# Mutating a minibinder against an Idiomarina DUF192 protein

The binder covers a surface of the DUF192 domain-containing protein from Idiomarina where a helical patch, rich in hydrophobic side chains, adjoins short strands and loops. The binder has 84 residues and meets this surface with three helices. All structures here are computer models, and every effect on binding is predicted from them rather than measured.

Target sequence: MRSEKDIVLWPKVKAMKKFHQRLIGMLGEQQPTTEMAFWFPFCKSIHTWGMKEPIDVVAFDKESRIIEVRRFICPNEIARFKGAHGLVEMAAGNFWPLEKWIGKKLKFINRHGELNENKYFDCCIAIELN

Starting binder: NLFPNYRVVKNLAQAKKIVIELLNNFFEILKSGDWKLLKMMFPYAKGVIAHLKSILSDEEYEEIDKLALKRMDELVEELLAEAQ

Folding the sequences together gives this model.
């Protein structure tokens, strides 16, 4: 469900719901690219161990409102997002003015597709600008 | 022993123990800062996961997943509290 003011921020997102997906991500096998972002439900911290490139992160609360934006988190770090009820990880340098949108509500939309050679996405994330 | 033999695991009860042990050891390695051990953990963890998927039903694996996610949350909080 989208309001008239919804804007799609990240059309291709993979939800990282299983423990092994989170553990493997922490070991650097799956990291966000310019083509795909990662959504970690119910998560309030991230680890960039073994990543090769920096990332941007958006934290959101129980009502799916953005509460914190951190840019250019370097590889091999651990970051905690106080009050977070989930995180979105993306390639560093995301062009959206995310800091101006703290407090705005994210919407998580089921949308399945294939990027290439066994890479799949299952979500689209929009923002409600009102 | 940071890398216990997972191949002897045959049932759900043993799987719960090895997953908890895997997660505990991973976070001990993180606290130690030993990057060589951290890199060794990757193929070990993949082996554990593949083995558990081979011996457990989908329903049993879902139970492991729920247990593991809860334990990961606990360990992350402990690690961050220690780092202040």
């Amino acid at each position: 469900m989208r309001s008239e003011k919804d804007i799609v921020l990240w059309p291709k997102v993979k939800a990282m719901k299983k423990f092994h997906q989170r553990l493997i991500g922490m070991l650097g096998e799956q990291q966000p690219t310019t083509e795909m972002a990662f959504w970690f439900p119910f998560c309030k911290s991230i680890h960039t161990w073994g990543m090769k490139e920096p990332i941007d992160v958006v934290a959101f609360d129980k009502e799916s409102r953005i509460i914190e934006v951190r840019r250019f988190i370097c590889p091999n770090e651990i970051a905690r997002f106080k009050g977070a009820h989930g995180l979105v990880e993306m390639a560093a340098g995301n062009f959206w003015p995310l800091e101006k949108w703290i407090g705005k509500k994210l919407k998580f939309i089921n949308r399945h597709g294939e990027l290439n050679e066994n890479k799949y996405f299952d979500c689209c994330i929009a923002i409600e600008l009102n | 022993n940071l890398f216990p033999n997972y191949r002897v695991v045959k049932n759900l009860a043993q799987a719960k123990k090895i997953v908890i042990e895997l997660l505990n050891n991973f976070f001990e390695i993180l606290k130690s800062g030993d990057w060589k051990l951290l890199k060794m953990m990757f193929p070990y963890a993949k082996g554990v996961i593949a083995h558990l998927k081979s011996i457990l039903s989908d329903e049993e694996y879902e139970e492991i997943d729920k247990l593991a996610l809860k334990r990961m949350d606990e360990l992350v909080e402990e690690l961050l509290a220690e780092a202040q």

The target's helical patch includes F19, H20, L23 and L27, its strands carry S45, I78 and R80, and its loops supply K18, E29 and W49. Mutations always refer to the binder, and each mutant is built on and compared with the best design so far.

## 1. L69K

Binder L69, in helix 3, rests against target F19 and R22. The predicted binding call for L69K is no change, so the starting design stays. The lysine lies along target K18 and hydrogen-bonds to the K17 backbone, which may offset the packing it gives up.

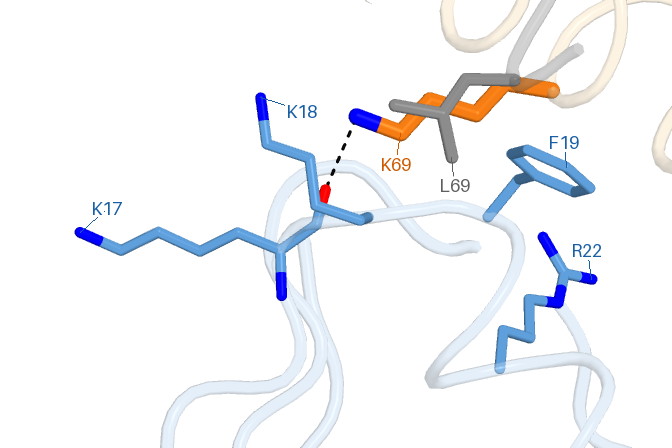
L69K beside target K17, K18, F19 and R22, with the old side chain in gray, the new one in orange and target residues in blue. Dashes in these pictures mark polar contacts in a single prediction; the discussion ignores those that don't recur across predictions.

## 2. V76A

Binder V76, in helix 3, only grazes target S45. Variant V76A gives predicted affinity parity and is not kept. Alanine grazes the same serine, while binder M72 picks up target L23. The valine apparently contributes little that trimming could remove.

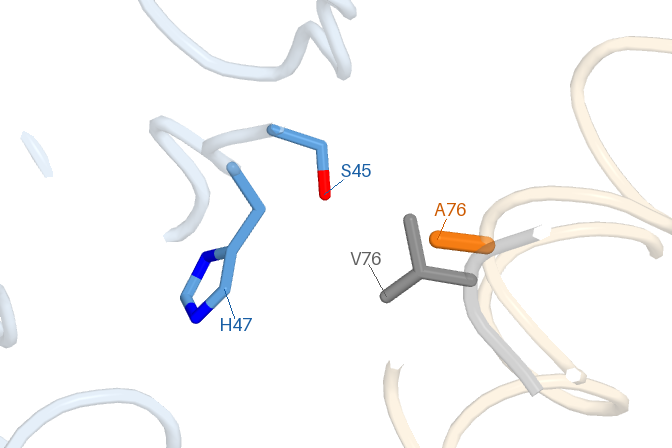
V76A with target S45 and H47.

## 3. F42Y/L80I

Binder F42, in helix 2, contacts target L27 and E29, and binder L80, in helix 3, meets target R80. For binding, F42Y/L80I is predicted to be neutral, and neither mutation is retained.

The tyrosine keeps both partners, adds target I24 and hydrogen-bonds to E29. The isoleucine switches to target I78, and binder M72 reaches target R22. The added contacts bring no evident net benefit.

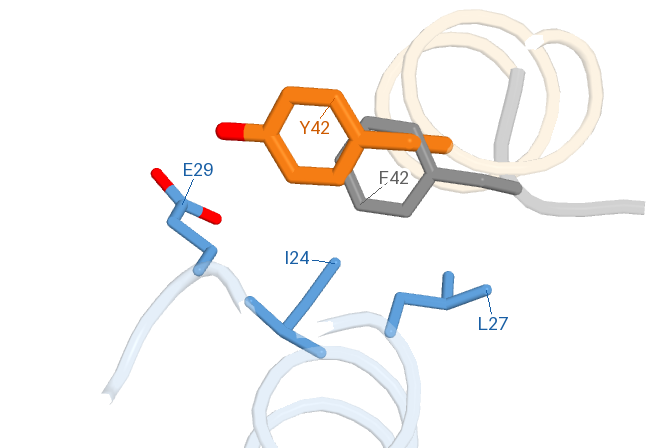
F42Y with target I24, L27 and E29.

## 4. E62Q/A68V

In binder helix 3, E62 forms a salt bridge with target K18, and A68 sits against target F19. The predicted call for E62Q/A68V is a large loss, and the pair is dropped.

The mutant cannot be placed reliably on the target, so its contacts are unknown. Removing the charge could be responsible, as could crowding target F19 with a branched valine.

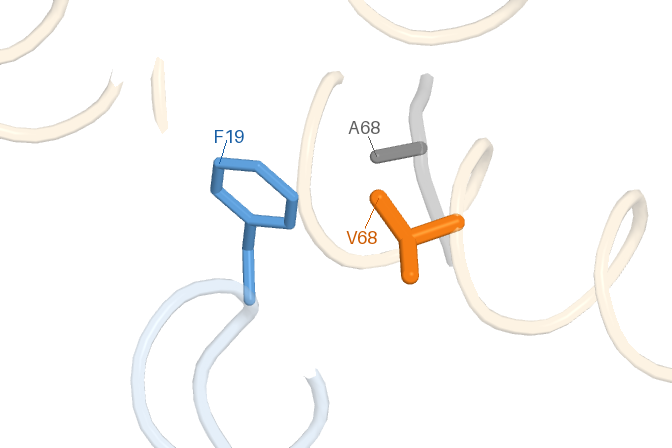
A68V with target F19.

## 5. L38R/V76M

Binder L38, in helix 2, leans on target W49, while binder V76 just reaches target S45. Variant L38R/V76M gives a large predicted affinity gain and becomes the best design so far.

The methionine spans target S45, I46, H47 and I78, whereas the arginine only brushes target G50 and N76. Binder Y61, L79 and L80 gain target F19, W49 and A79, respectively. A long, flexible side chain plausibly fills space over the strands that valine and alanine leave open, though this pair alone cannot assign the credit.

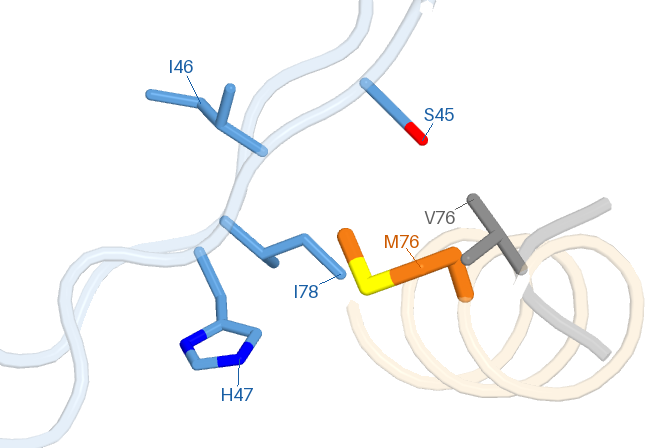
V76M with target S45, I46, H47 and I78.

## 6. L23E/I49T

Binder L23, in helix 1, lightly touches the target's own L23, and binder I49, in helix 2, sits against target H20 and I24. For binding, L23E/I49T is predicted to be strongly detrimental and is discarded.

The binder shifts on the target. The glutamate presses against target L23, and the threonine contacts target K18 and hydrogen-bonds to H20. Helix 1 gains some contacts, but binder F26 loses target L27, binder F42 loses target E29, and binder Y61 loses its hydrogen bond to target H20. Polar groups probably suit this hydrophobic patch poorly, although either mutation could dominate.

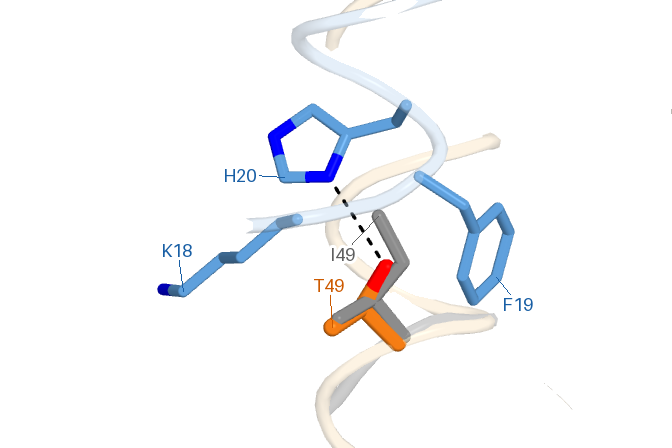
I49T with target K18, F19 and H20, the old binder overlaid on the new pose.

## 7. R38M

Binder R38 makes only glancing contact with target G50 and N76. The predicted call for R38M is a loss, so arginine stays.

Methionine skims target L27, and binder M72 gains target L23. These contacts do not explain the result. One possibility is that a positive charge suits the neighborhood of target E29.

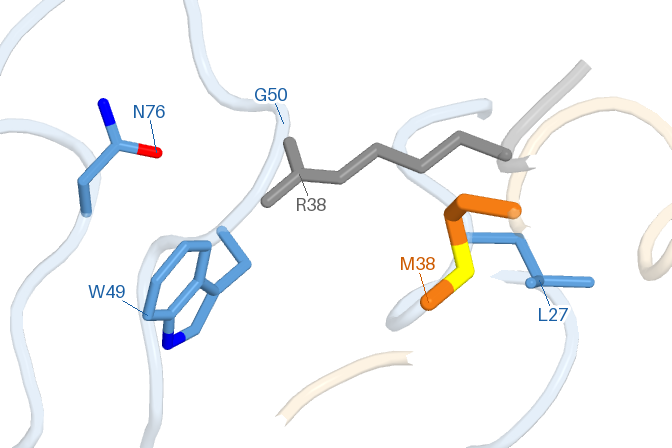
R38M with target L27, W49, G50 and N76.

## 8. Y61N

Binder Y61, in helix 3, lies against target F19 and H20 and hydrogen-bonds to the histidine. Variant Y61N gives a large predicted affinity loss and is set aside.

Asparagine holds no lasting contact with the target. Binder V19 gains target F19, but binder I64 loses it, and binder L80 leaves target A79. The short amide likely cannot replace either the ring's packing or the hydroxyl's reach.

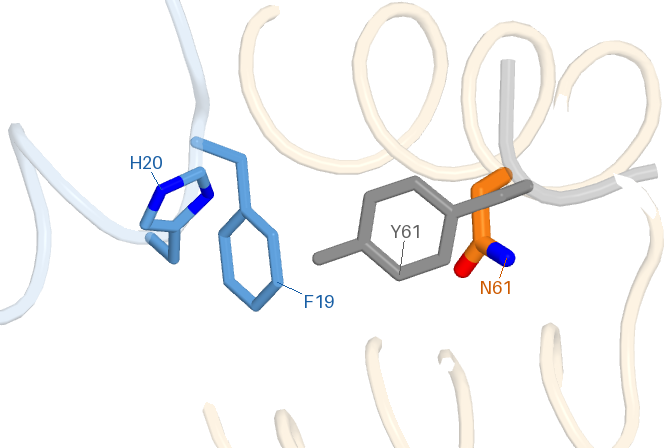
Y61N with target F19 and H20.

## 9. M41E/E62L

Binder M41, in helix 2, brushes target L27, and binder E62 pairs with target K18. For binding, M41E/E62L is predicted to be detrimental and is not carried forward.

The new glutamate still brushes target L27, the leucine hardly reaches target K18, and binder L80 loses target A79. The missing salt bridge is a plausible cause, consistent with E62Q/A68V, but neither mutant changes position 62 alone.

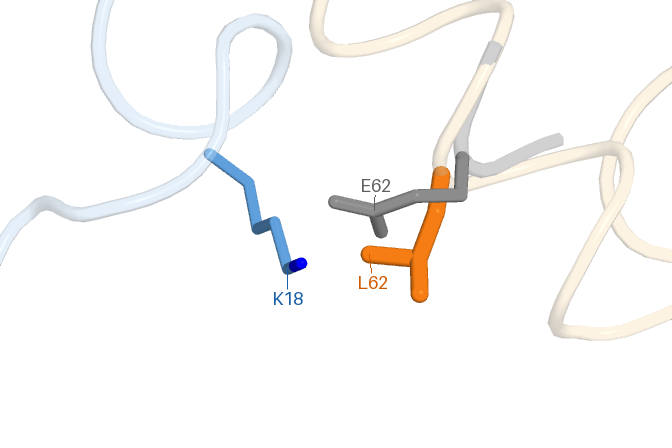
E62L with target K18.

## 10. Y61F

Binder Y61 offers its ring to target F19 and H20, along with a hydrogen bond to H20. The predicted call for Y61F is a loss, and tyrosine remains.

Phenylalanine keeps target F19 but lets go of H20, and binder L80 again loses target A79. The penalty is smaller than with asparagine, suggesting that both ring and hydroxyl contribute.

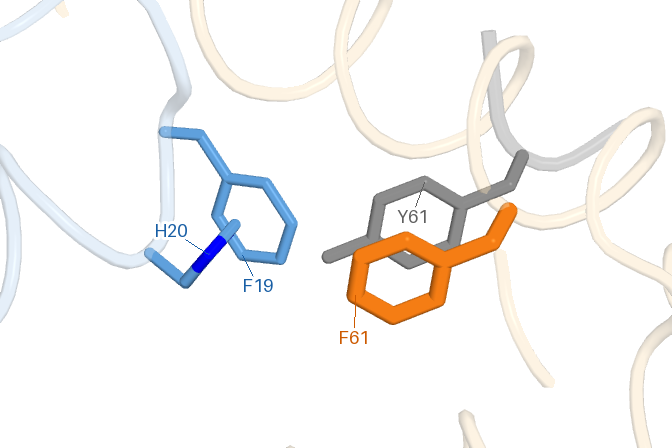
Y61F with target F19 and H20.

## 11. F26A

Binder F26, in helix 1, covers target L23, M26 and L27. Variant F26A gives a predicted affinity gain and joins L38R/V76M in the best design so far.

Alanine only skims target L23 and L27, but its neighbors adjust. Binder L30 reaches target L27, binder R38 hydrogen-bonds to the backbone of target G28, and binder F42 trades target E29 for G28. The rigid ring may have kept these residues from settling against the target.

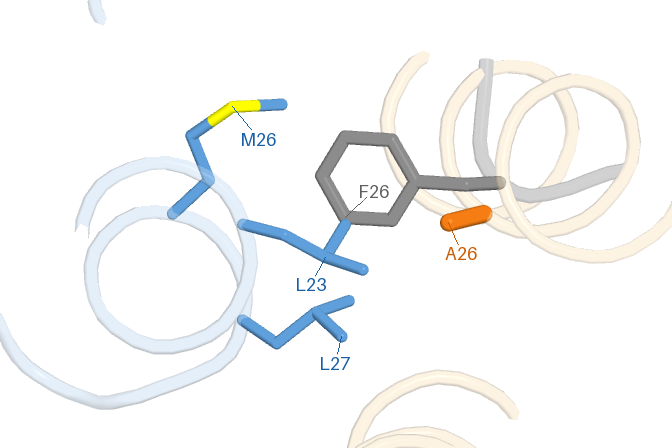
F26A with target L23, M26 and L27.

## 12. K31V

Binder K31, in helix 1, makes marginal contact with target W49. For binding, K31V is predicted to be neutral, so lysine stays. Valine sits more fully against the tryptophan, but the extra hydrophobic contact seems too small to matter.

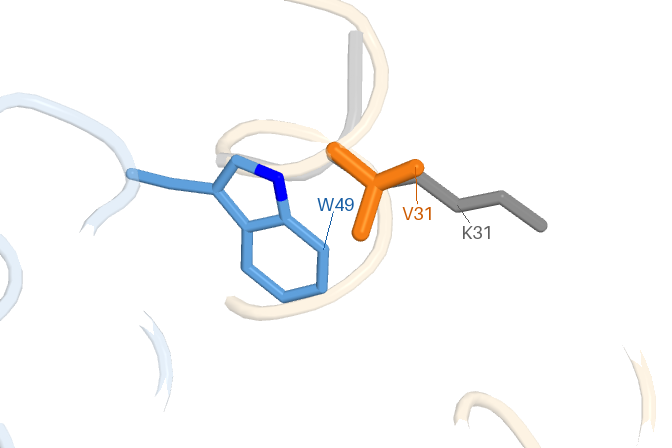
K31V with target W49.

## 13. D65I

Binder D65, in helix 3, nestles against target K18 and F19 and hydrogen-bonds to the F19 backbone. The predicted call for D65I is a large loss, and aspartate is retained.

No dependable bound arrangement emerges for this mutant. Isoleucine's side chain cannot accept a hydrogen bond, so the mutation probably removes an anchor and leaves a target backbone amide without its partner.

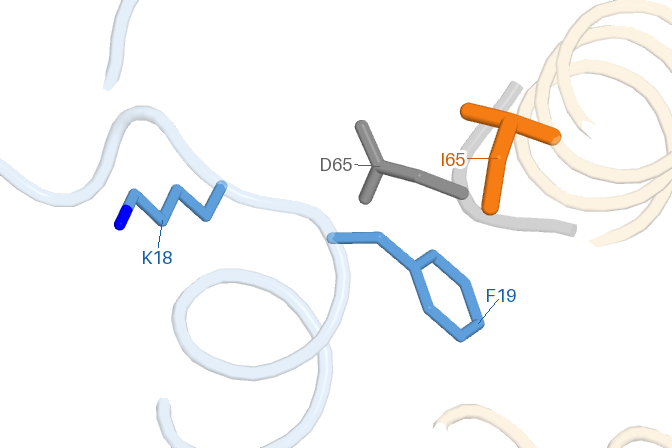
D65I with target K18 and F19.

## 14. W35R/K53Q

In binder helix 2, W35 now has no persistent target contact, and K53 grazes target H20. Variant W35R/K53Q gives a predicted affinity gain, and both mutations enter the best design so far.

The arginine likewise finds no stable partner, and the glutamine still grazes target H20. Binder R38 even loses hydrogen bonds to the backbone of target L27 and G28. The contacts leave this gain unexplained.

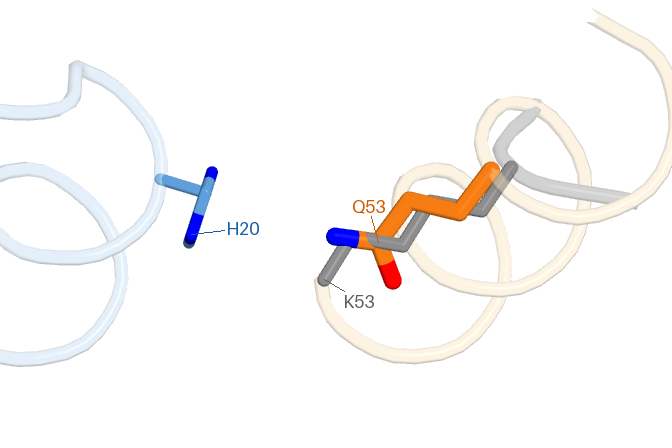
K53Q with target H20.

## 15. L79A

Binder L79, in helix 3, contacts target W49 and I78. For binding, L79A is predicted to be beneficial and is carried forward.

Alanine keeps target W49 and gives up I78, while binder F27 gains contact with target W49. The smaller side chain may let the tryptophan fit better between binder helices 1 and 3.

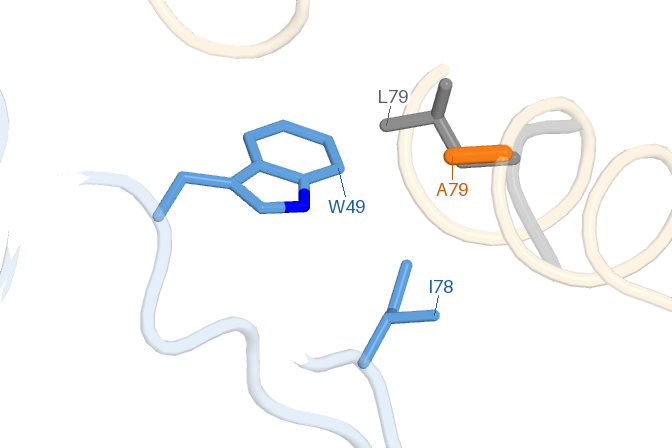
L79A with target W49 and I78.

## 16. A26Q/Q53L

Binder A26 lightly touches target L23 and L27, as binder Q53 does target H20. The predicted call for A26Q/Q53L is no change, and the pair is not adopted.

The new glutamine rests on target L23, and the leucine has no regular partner. Binder I49 trades target I24 for F19, while binder L23 and F27 lose target L23 and M26, respectively. Gains and losses may cancel, and a flexible glutamine may fit more easily than the original ring.

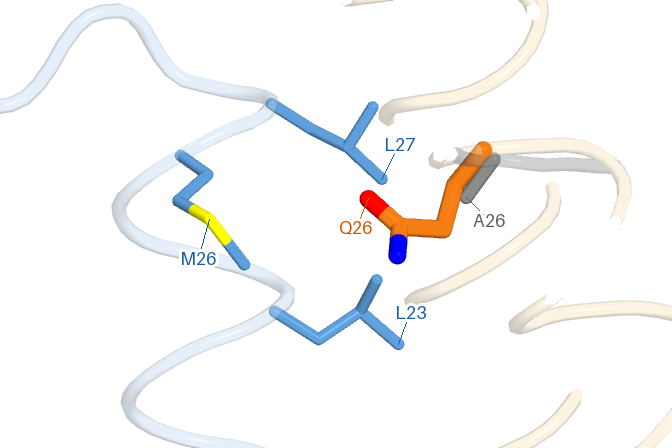
A26Q with target L23, M26 and L27.

## 17. M72L/L80I

In binder helix 3, M72 meets target F19, and L80 lies across target I78, A79 and R80. Variant M72L/L80I gives predicted affinity parity, leaving the best design so far unchanged.

The leucine only brushes target F19 and M26, and the isoleucine keeps target I78 and R80. These conservative hydrophobic swaps appear tolerable, at least together.

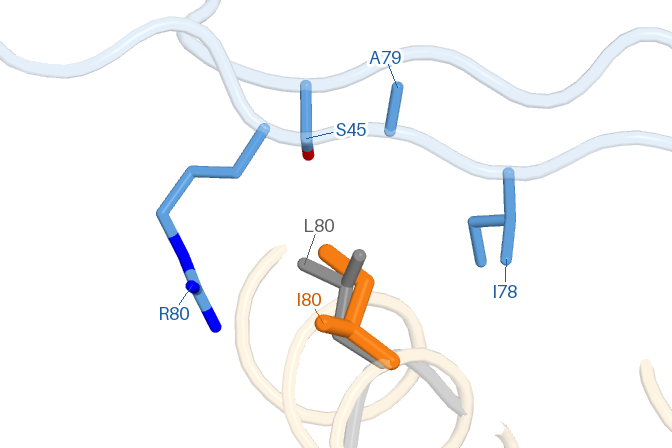
L80I with target S45, I78, A79 and R80.

## The overall best design

The best design is mutant 15, which carries F26A/W35R/L38R/K53Q/V76M/L79A. Its predicted binding is far better than that of the start, and its interface is modelled with confidence.

Final binder: NLFPNYRVVKNLAQAKKIVIELLNNAFEILKSGDRKLRKMMFPYAKGVIAHLQSILSDEEYEEIDKLALKRMDELMEEALAEAQ

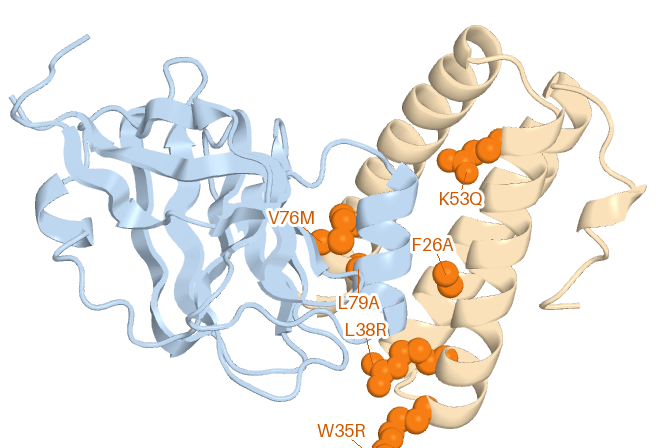
The whole final complex, with the target in pale blue, the binder in pale orange and side chains that differ from the start as orange spheres.

## What this target wants from a binder

Around target K18, F19 and H20, the predictions favor precise polar contacts within hydrophobic packing. Binder position 65 prefers aspartate for the backbone hydrogen bond, 61 prefers tyrosine for both ring and hydroxyl, and 62 probably needs an acid. Binder I64, A68, L69 and M72 surround target F19, with some latitude at 69 and 72.

Along target L23, I24 and L27, the favored surface is mostly hydrophobic, supplied by binder L22, L23, L30, F42 and I49. Arginine is preferred to methionine at binder position 38 and forms a salt bridge with target E29 in the final model. Over the target's strands, the best model places a long methionine at 76, an aliphatic residue at 80, and binder E77 opposite target R80. Alanine is favored over the original larger residues at 26 and 79, probably because it lets neighbors reach target L27 and W49.

The predictions argue against removing the hydrogen bonds at binder positions 61 and 65 or placing phenylalanine at 26. Less certainly, since these mutations come in pairs, they also disfavor neutralizing 62, enlarging 68, and making 23, 41 or 49 polar.